Mutations in a helical minibinder against a Bacteroides HU domain-containing protein

The binder covered a largely helical surface of its target, an HU domain-containing protein from Bacteroides, along with adjoining strands and loops. Alanine, valine and leucine made much of this surface nonpolar, with charged and polar residues among them. The binder, 69 residues long, lay against it with two helices. All structures and binding effects described here were computed, and none was tested by experiment.

Target sequence: MAKYVVRTKKSVMGNREKGLYYGVPVGSGVIDLDYIAAEASVRSSLPPEDVIAAVGTVARLMRKHLAMGDSVTLPGLGIFTVSASSEGCQTPEECTPAKVKPMRVCYRANPEMRRVLAEIKYEKRERHRSGVAAVQ

Starting binder sequence: SFMSIKEILLFLIRSLQMFIEMEEKLLEEAKKNGDKKKEKETEAEIEKLKKMVEKTQKILRKIEEQENS

Predicted starting complex, target first:
Amino acid sequence: MAKYVVRTKKSVMGNREKGLYYGVPVGSGVIDLDYIAAEASVRSSLPPEDVIAAVGTVARLMRKHLAMGDSVTLPGLGIFTVSASSEGCQTPEECTPAKVKPMRVCYRANPEMRRVLAEIKYEKRERHRSGVAAVQ
Amino acid sequence: SFMSIKEILLFLIRSLQMFIEMEEKLLEEAKKNGDKKKEKETEAEIEKLKKMVEKTQKILRKIEEQENS
Repeated sequence: MAKYVVRTKKSVMGNREKGLYYGVPVGSGVIDLDYIAAEASVRSSLPPEDVIAAVGTVARLMRKHLAMGDSVTLPGLGIFTVSASSEGCQTPEECTPAKVKPMRVCYRANPEMRRVLAEIKYEKRERHRSGVAAVQ
Repeated sequence: SFMSIKEILLFLIRSLQMFIEMEEKLLEEAKKNGDKKKEKETEAEIEKLKKMVEKTQKILRKIEEQENS
């Protein structure tokens, strides 16, 4: 069950502090490759080290091909690309490699990954109501 | 518990197969350009990937056979 907390956001309109209350998603944990490999190994004859090696190879090749200017499409996930920017130049000869700068690794989820949106359910995080100085 | 083992194996198979195709294009370019070093490196990468795919496919087939028996 995903969690959220309630926060207020101040408005700059007018001189009075006016805000609405917003649900802000909060993280509940981190799952890494070692955890995933252990789960896969329990349910298959594939040793955990083979899962780690295979996933690691996918990650390495994704970085290699992104660095080459390719877009990388992973099944069940979507498309990874690198966005870049360039300064303007007066002539084509002035548009040197130094003018083109990579800016971000970009990700676009495919429909299978986007189904998470229909499956996710939020629950308000429990807060303490005792006399302890807890910030709400 | 979010992915079945079959989904994990299919992800690995399909992803590695896609990279084999991309590496095969690099191999063709290396041969065209006469770049012997890149040709050798790319051939080795493709062989490693094919072995990974084959191992993973064998496991998937065993799981599917057990489910159909």

Each candidate was made from the running best, initially the starting binder, and compared with it. Target residues are labeled as such, and all others belong to the binder.

1. With Met22 to Asn and Lys48 to Phe, predicted binding was enhanced. Met22, in the first helix, had rested against target His65 and Asp70, whereas Asn only grazed the histidine. In the second helix, Lys48 had been near the like-charged target Arg60, and Phe instead met target Thr57. Relief of repulsion may have helped, but neither mutation was tried alone. Both were carried forward.

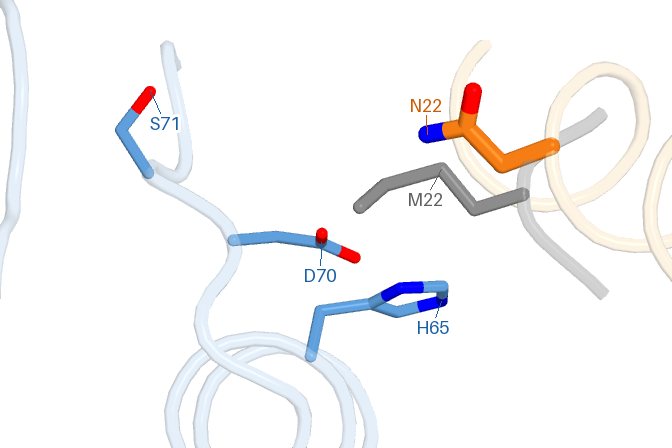
Met22 to Asn, with the old side chain in gray, the new one in orange, and target His65, Asp70 and Ser71 in blue. These views use one predicted model apiece and draw its polar contacts as dashes; the description keeps to bonds found in a majority of the models.

2. The Leu49 to Met variant had far weaker predicted binding than the running best. Leu49 had packed from the second helix against target Leu61, and the variant could not be placed reliably on the target. Branched leucine may have fitted there better than the longer, more flexible methionine, and it was retained.

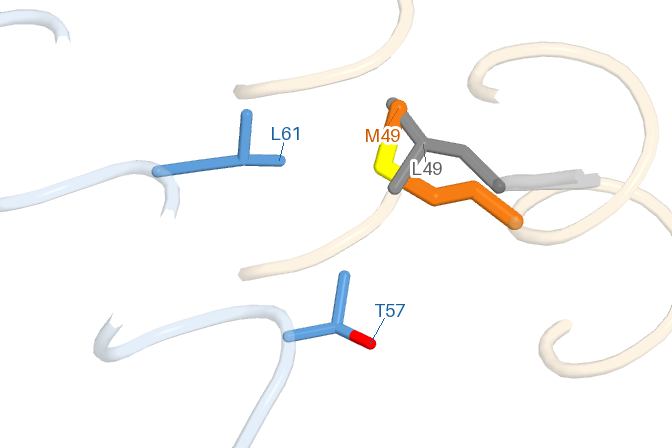
Leu49 to Met, beside target Thr57 and Leu61.

3. The sequence containing Leu16 to Tyr and Gln66 to Tyr was predicted to bind far more loosely. Leu16 had lain against target Thr57 and Val58, while Gln66 had hydrogen-bonded to the backbone of target Arg43. No dependable model of the complex emerged. Crowding at position 16 or loss of the hydrogen bond could have been responsible, and both mutations were dropped.

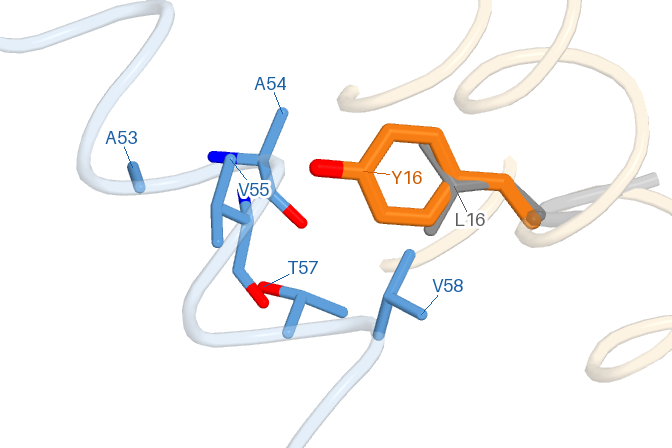
Leu16 to Tyr, overlaid on the earlier design's pose, with target Ala53, Ala54, Val55, Thr57 and Val58.

4. The complex bearing Ile59 to Gly was modeled as tighter than the running best. Ile59, in the second helix, had contacted target Leu46, which Gly scarcely reached. Leu9 now packed on that leucine, Met52 gained contact with target Thr57, and Lys55 formed a salt bridge with target Asp50, although some other contacts were lost. Glycine usually destabilizes a helix, but removing bulk may have let the binder settle more favorably. Gly59 was carried forward.

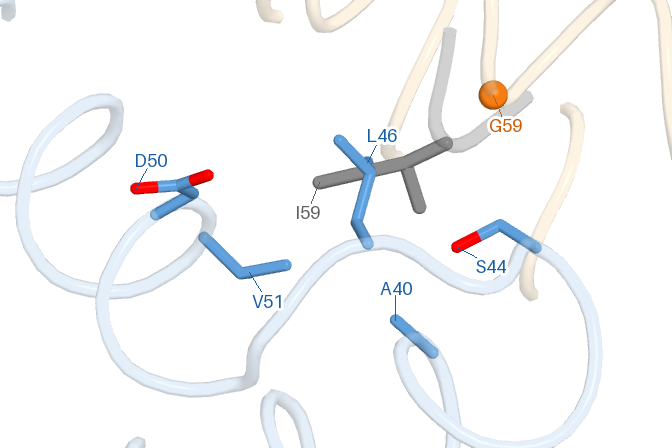
Ile59 to Gly, among target Ala40, Ser44, Leu46, Asp50 and Val51.

5. The computed binding outcome for Phe48 to Tyr was a wash. By this stage Phe48 only brushed target Thr57 and Arg60, and Tyr made similarly faint contact with those and target Ala53. A ring so loosely engaged probably had room for a hydroxyl but little use for it. Phe48 stayed.

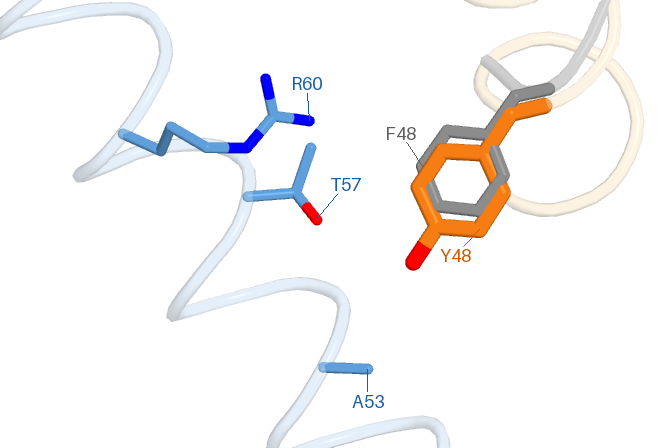
Phe48 to Tyr, near target Ala53, Thr57 and Arg60.

6. In the presence of Phe11 to Leu and Phe19 to Tyr, modeled binding was greatly diminished. From the first helix, Phe11 had covered target Leu74, Pro75 and Leu77, and Phe19 had filled a pocket of target Val58, Leu61, Met62, His65, Val72 and Leu74. The variant's placement was uncertain. Burying a hydroxyl in that mostly nonpolar pocket may have been costly, as may losing the ring at position 11. Neither mutation was kept.

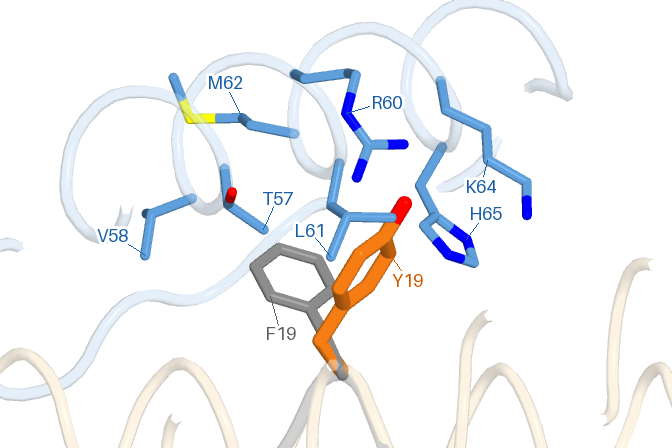
Phe19 to Tyr, overlaid on the earlier design's pose, with target residues including Val58, Leu61, Met62 and His65.

7. For the Phe2 to Arg variant, predicted binding was on par with the running best. Phe2, in the N-terminal loop, had no consistent partner on the target. Arg came near the like-charged target Arg43, and Leu9 lost contact with target Leu46. The loop may have been mobile enough to soften the repulsion. The mutation was not adopted.

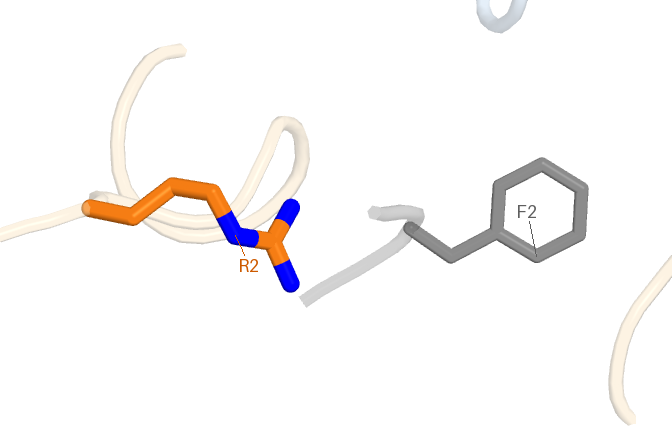
Phe2 to Arg, with the old binder overlaid on the new pose and no target residue near enough to draw.

8. The sequence containing Phe19 to Pro and Lys55 to Arg bound far more loosely in the prediction. Phe19 had occupied its pocket and Lys55 had paired with target Asp50, but the variant gave no trustworthy arrangement to compare. Proline removed the aromatic ring and tends to break helices, while Arg preserved the charge, so Pro19 was the likelier cause, though it was not isolated. Both were discarded.

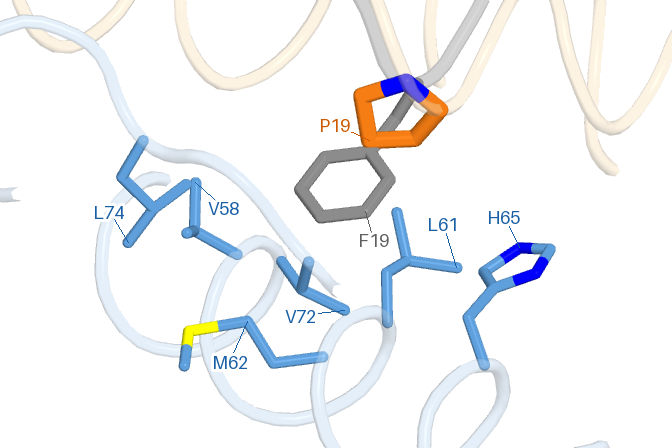
Phe19 to Pro, with target Val58, Leu61, Met62, His65, Val72 and Leu74.

9. The complex bearing Phe2 to Trp was predicted to be about as tight as the running best. Unlike Phe, the larger ring settled against target Arg43, while Leu9 again lost target Leu46. The changes may have offset each other, or both may have mattered little. Phe2 remained.

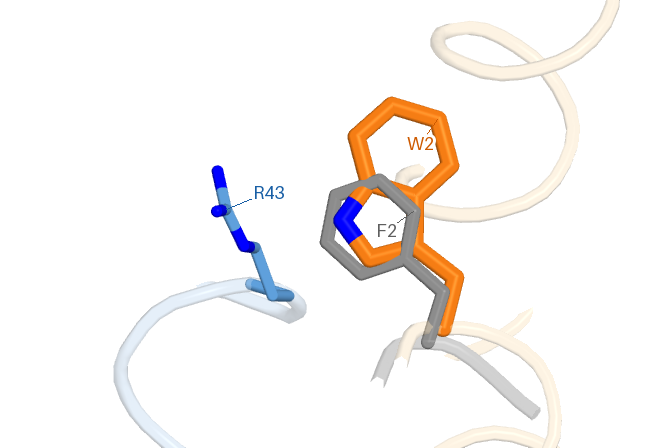
Phe2 to Trp, beside target Arg43.

10. For Ser15 to Met, the predicted outcome was a large loss of binding. Ser15, in the first helix, had sat against target Val58. Met also reached target Leu74, but Phe11 lost its hold on target Leu74 and Pro75. The longer side chain seemed to compete with its neighbor for space, and Ser15 was retained.

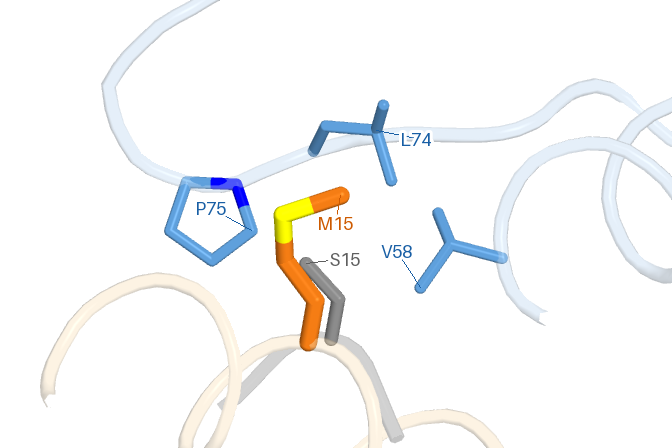
Ser15 to Met, with target Val58, Leu74 and Pro75.

11. With Glu23 to Arg, computed binding appeared essentially unaffected. Glu23, in the first helix, had made a salt bridge with target Lys64 and a hydrogen bond to target His65. Arg kept the hydrogen bond but set a positive charge beside the lysine, and Phe19 and Leu26 lost some packing. The contacts did not explain why this was tolerated. The running best was unchanged.

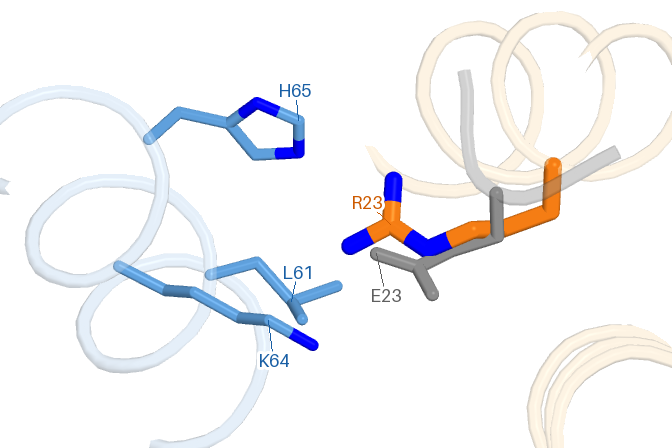
Glu23 to Arg, near target Leu61, Lys64 and His65.

12. The Met52 to Glu variant showed weaker modeled binding than the running best. Met52 had stretched from the second helix across target Ala53, Ala54 and Thr57, whereas Glu only skimmed target Asp50 and Ala54. A carboxylate was probably ill suited to a mostly nonpolar patch beside an acidic residue. Met52 stayed.

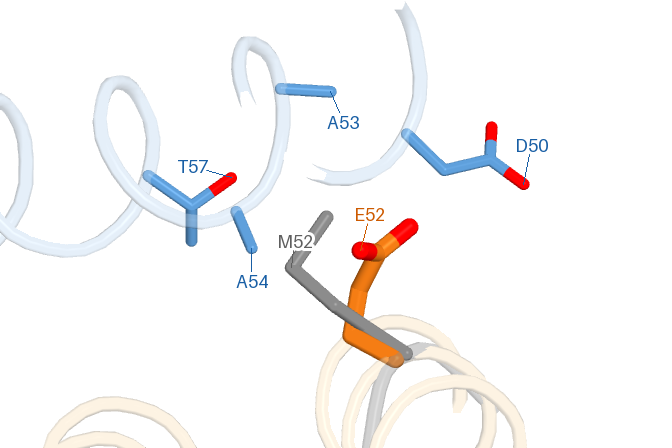
Met52 to Glu, with target Asp50, Ala53, Ala54 and Thr57.

13. The sequence containing Phe19 to Ser was expected to bind far more loosely. The ring had bridged a helix and a strand of the target, and without it no reliable binding position was found. Small, polar serine presumably left the pocket between them unfilled. The mutation was dropped.

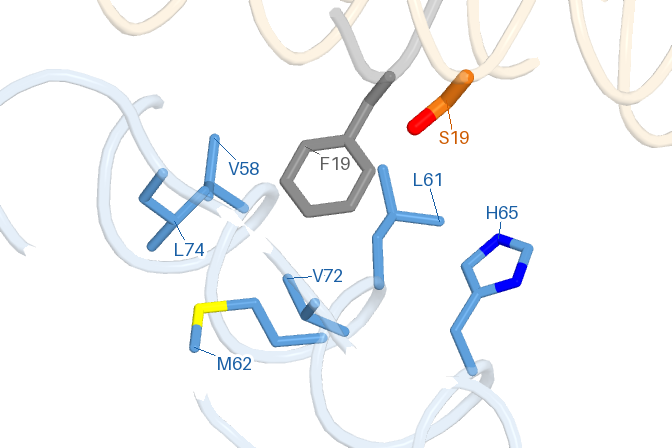
Phe19 to Ser, with target Val58, Leu61, Met62, His65, Val72 and Leu74.

14. The complex bearing Glu23 to Gln and Lys55 to Asp was predicted to be far looser than the running best. The original residues had formed salt bridges with target Lys64 and Asp50, respectively, and the new model was too uncertain to supply contacts. Since position 23 had tolerated Arg, repulsion between Asp55 and target Asp50 was a plausible but unproven cause. Neither mutation was kept.

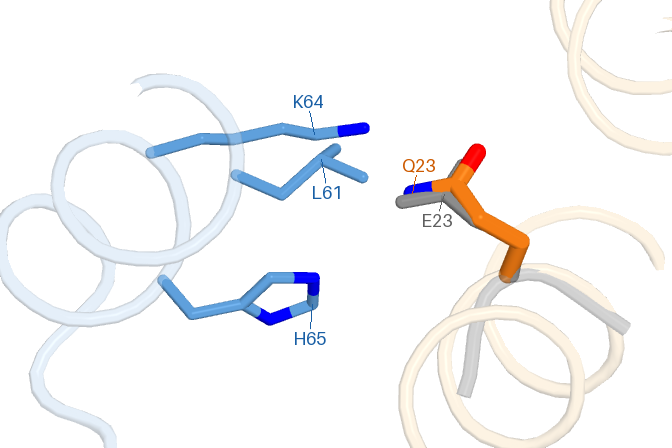
Glu23 to Gln, overlaid on the earlier design's pose, with target Leu61, Lys64 and His65.

15. The computed binding outcome for Ile5 to Ala was a gain. Near the start of the first helix, Ile5 had contacted target Glu39 and Ala40. Ala kept only the latter contact, and Ile8 now reached target Ala40 as well. A smaller, helix-favoring residue may have allowed a closer approach. Ala5 was carried forward.

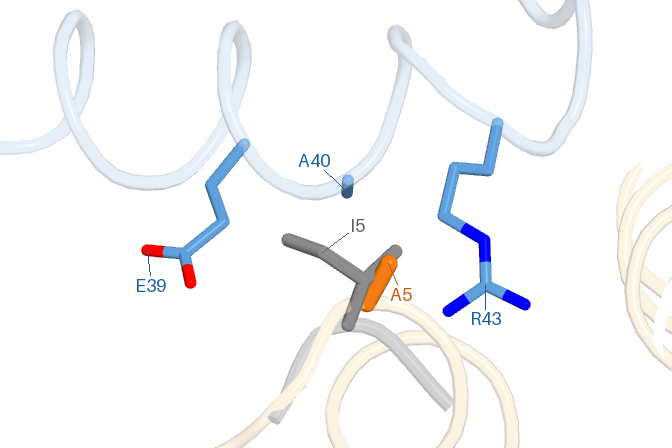
Ile5 to Ala, near target Glu39, Ala40 and Arg43.

16. In the presence of Phe19 to Ser, now alongside Ala5, predicted binding was diminished. This time the complex could be modeled, and the ring's broad packing gave way to a glancing contact with target Leu61. New contacts elsewhere, including a backbone hydrogen bond between Ser1 and target Glu39, apparently did not make up for the vacated pocket. Phe19 was retained.

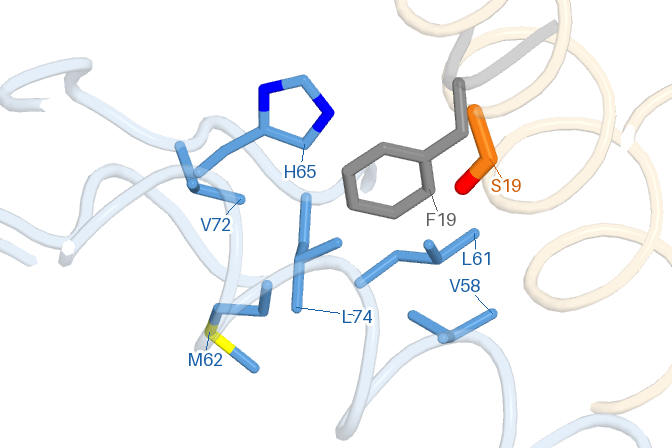
Phe19 to Ser, amid target Val58, Leu61, Met62, His65, Val72 and Leu74.

17. The Arg14 to Ile variant was on par with the running best in modeled binding. Both side chains leaned from the first helix onto target Pro75, although with Ile present, Met18 lost target Thr73. The proline contact seemed to need only a hydrocarbon surface, which either residue could supply. Arg14 stayed.

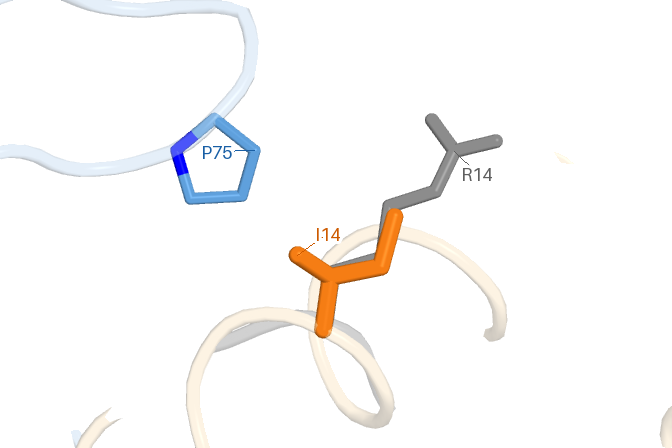
Arg14 to Ile, beside target Pro75.

18. The sequence containing Phe19 to Trp was predicted to bind far more loosely. Trp still touched target Leu61, Met62, His65 and Val72, but lost target Val58 and Leu74. Leu16 and Leu26 also came away from target Thr57 and Met68, respectively. The indole was probably too large to seat as Phe had, and it was not adopted.

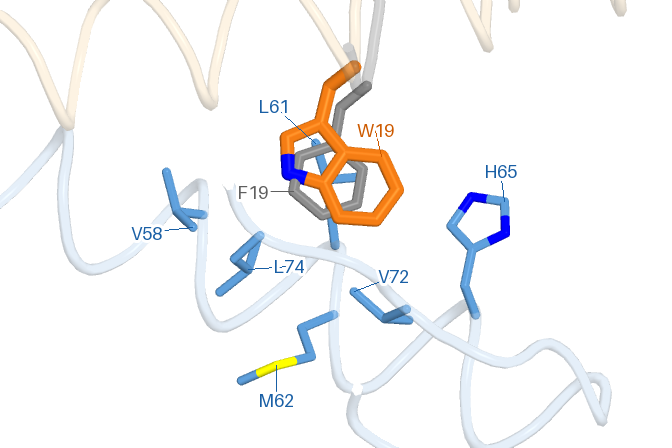
Phe19 to Trp, with target Val58, Leu61, Met62, His65, Val72 and Leu74.

19. The complex bearing Ser15 to Leu was modeled as far looser than the running best. Leu kept serine's contact with target Val58 and added target Leu74 and Pro75. However, Phe11 lost target Leu74, and Leu12 lost target Ala54 and Val55. As with Met, added bulk here appeared to displace neighboring side chains. Ser15 remained.

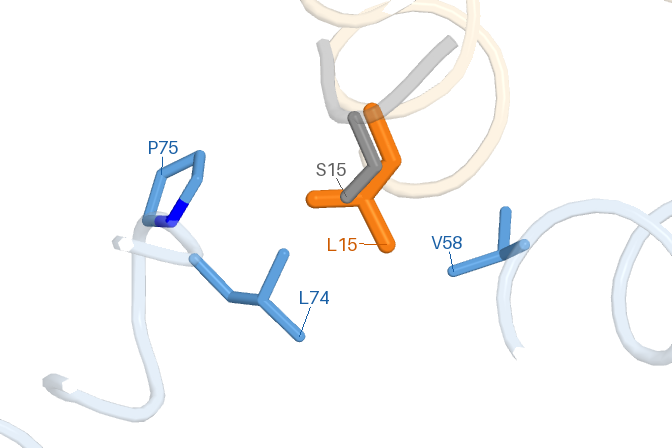
Ser15 to Leu, with target Val58, Leu74 and Pro75.

The best design overall was candidate 15, which carried Ile5 to Ala, Met22 to Asn, Lys48 to Phe and Ile59 to Gly. Its predicted binding was far better than that of the starting binder, and its interface was modeled with confidence.

Final binder sequence: SFMSAKEILLFLIRSLQMFIENEEKLLEEAKKNGDKKKEKETEAEIEFLKKMVEKTQKGLRKIEEQENS

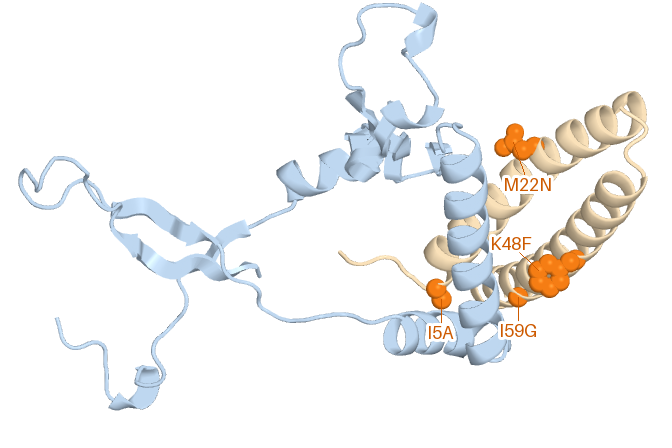
The whole final complex, with the target in pale blue, the binder in pale orange and the side chains that differ from the start as orange spheres.

Against this target, the predictions favored a closely fitted nonpolar face centered on Phe19, in the pocket of target Val58, Leu61, Met62, His65, Val72 and Leu74. Both smaller Ser and larger Trp fared worse there. In the second helix, they preferred Leu over Met at position 49 and Met over Glu at position 52. Phe11, Leu12 and Leu16 extended the modeled face, though none was mutated alone. Small residues were favored at position 5 against target Ala40, position 15 against target Val58 and position 59 near target Leu46.

Around this face, the final model paired Glu23, Glu45 and Glu67 with target Lys64, Arg60 and Arg43, respectively, although the first pairing appeared dispensable. Positions 2, 14 and 48 also tolerated the single mutations tried. The predictions argued against resizing Phe19, putting an acid at position 52 or adding bulk at position 15, where new contacts came at the expense of neighboring ones. On the weaker evidence of paired mutations, they also discouraged Tyr at position 16, Tyr or Pro at position 19, and Asp at position 55.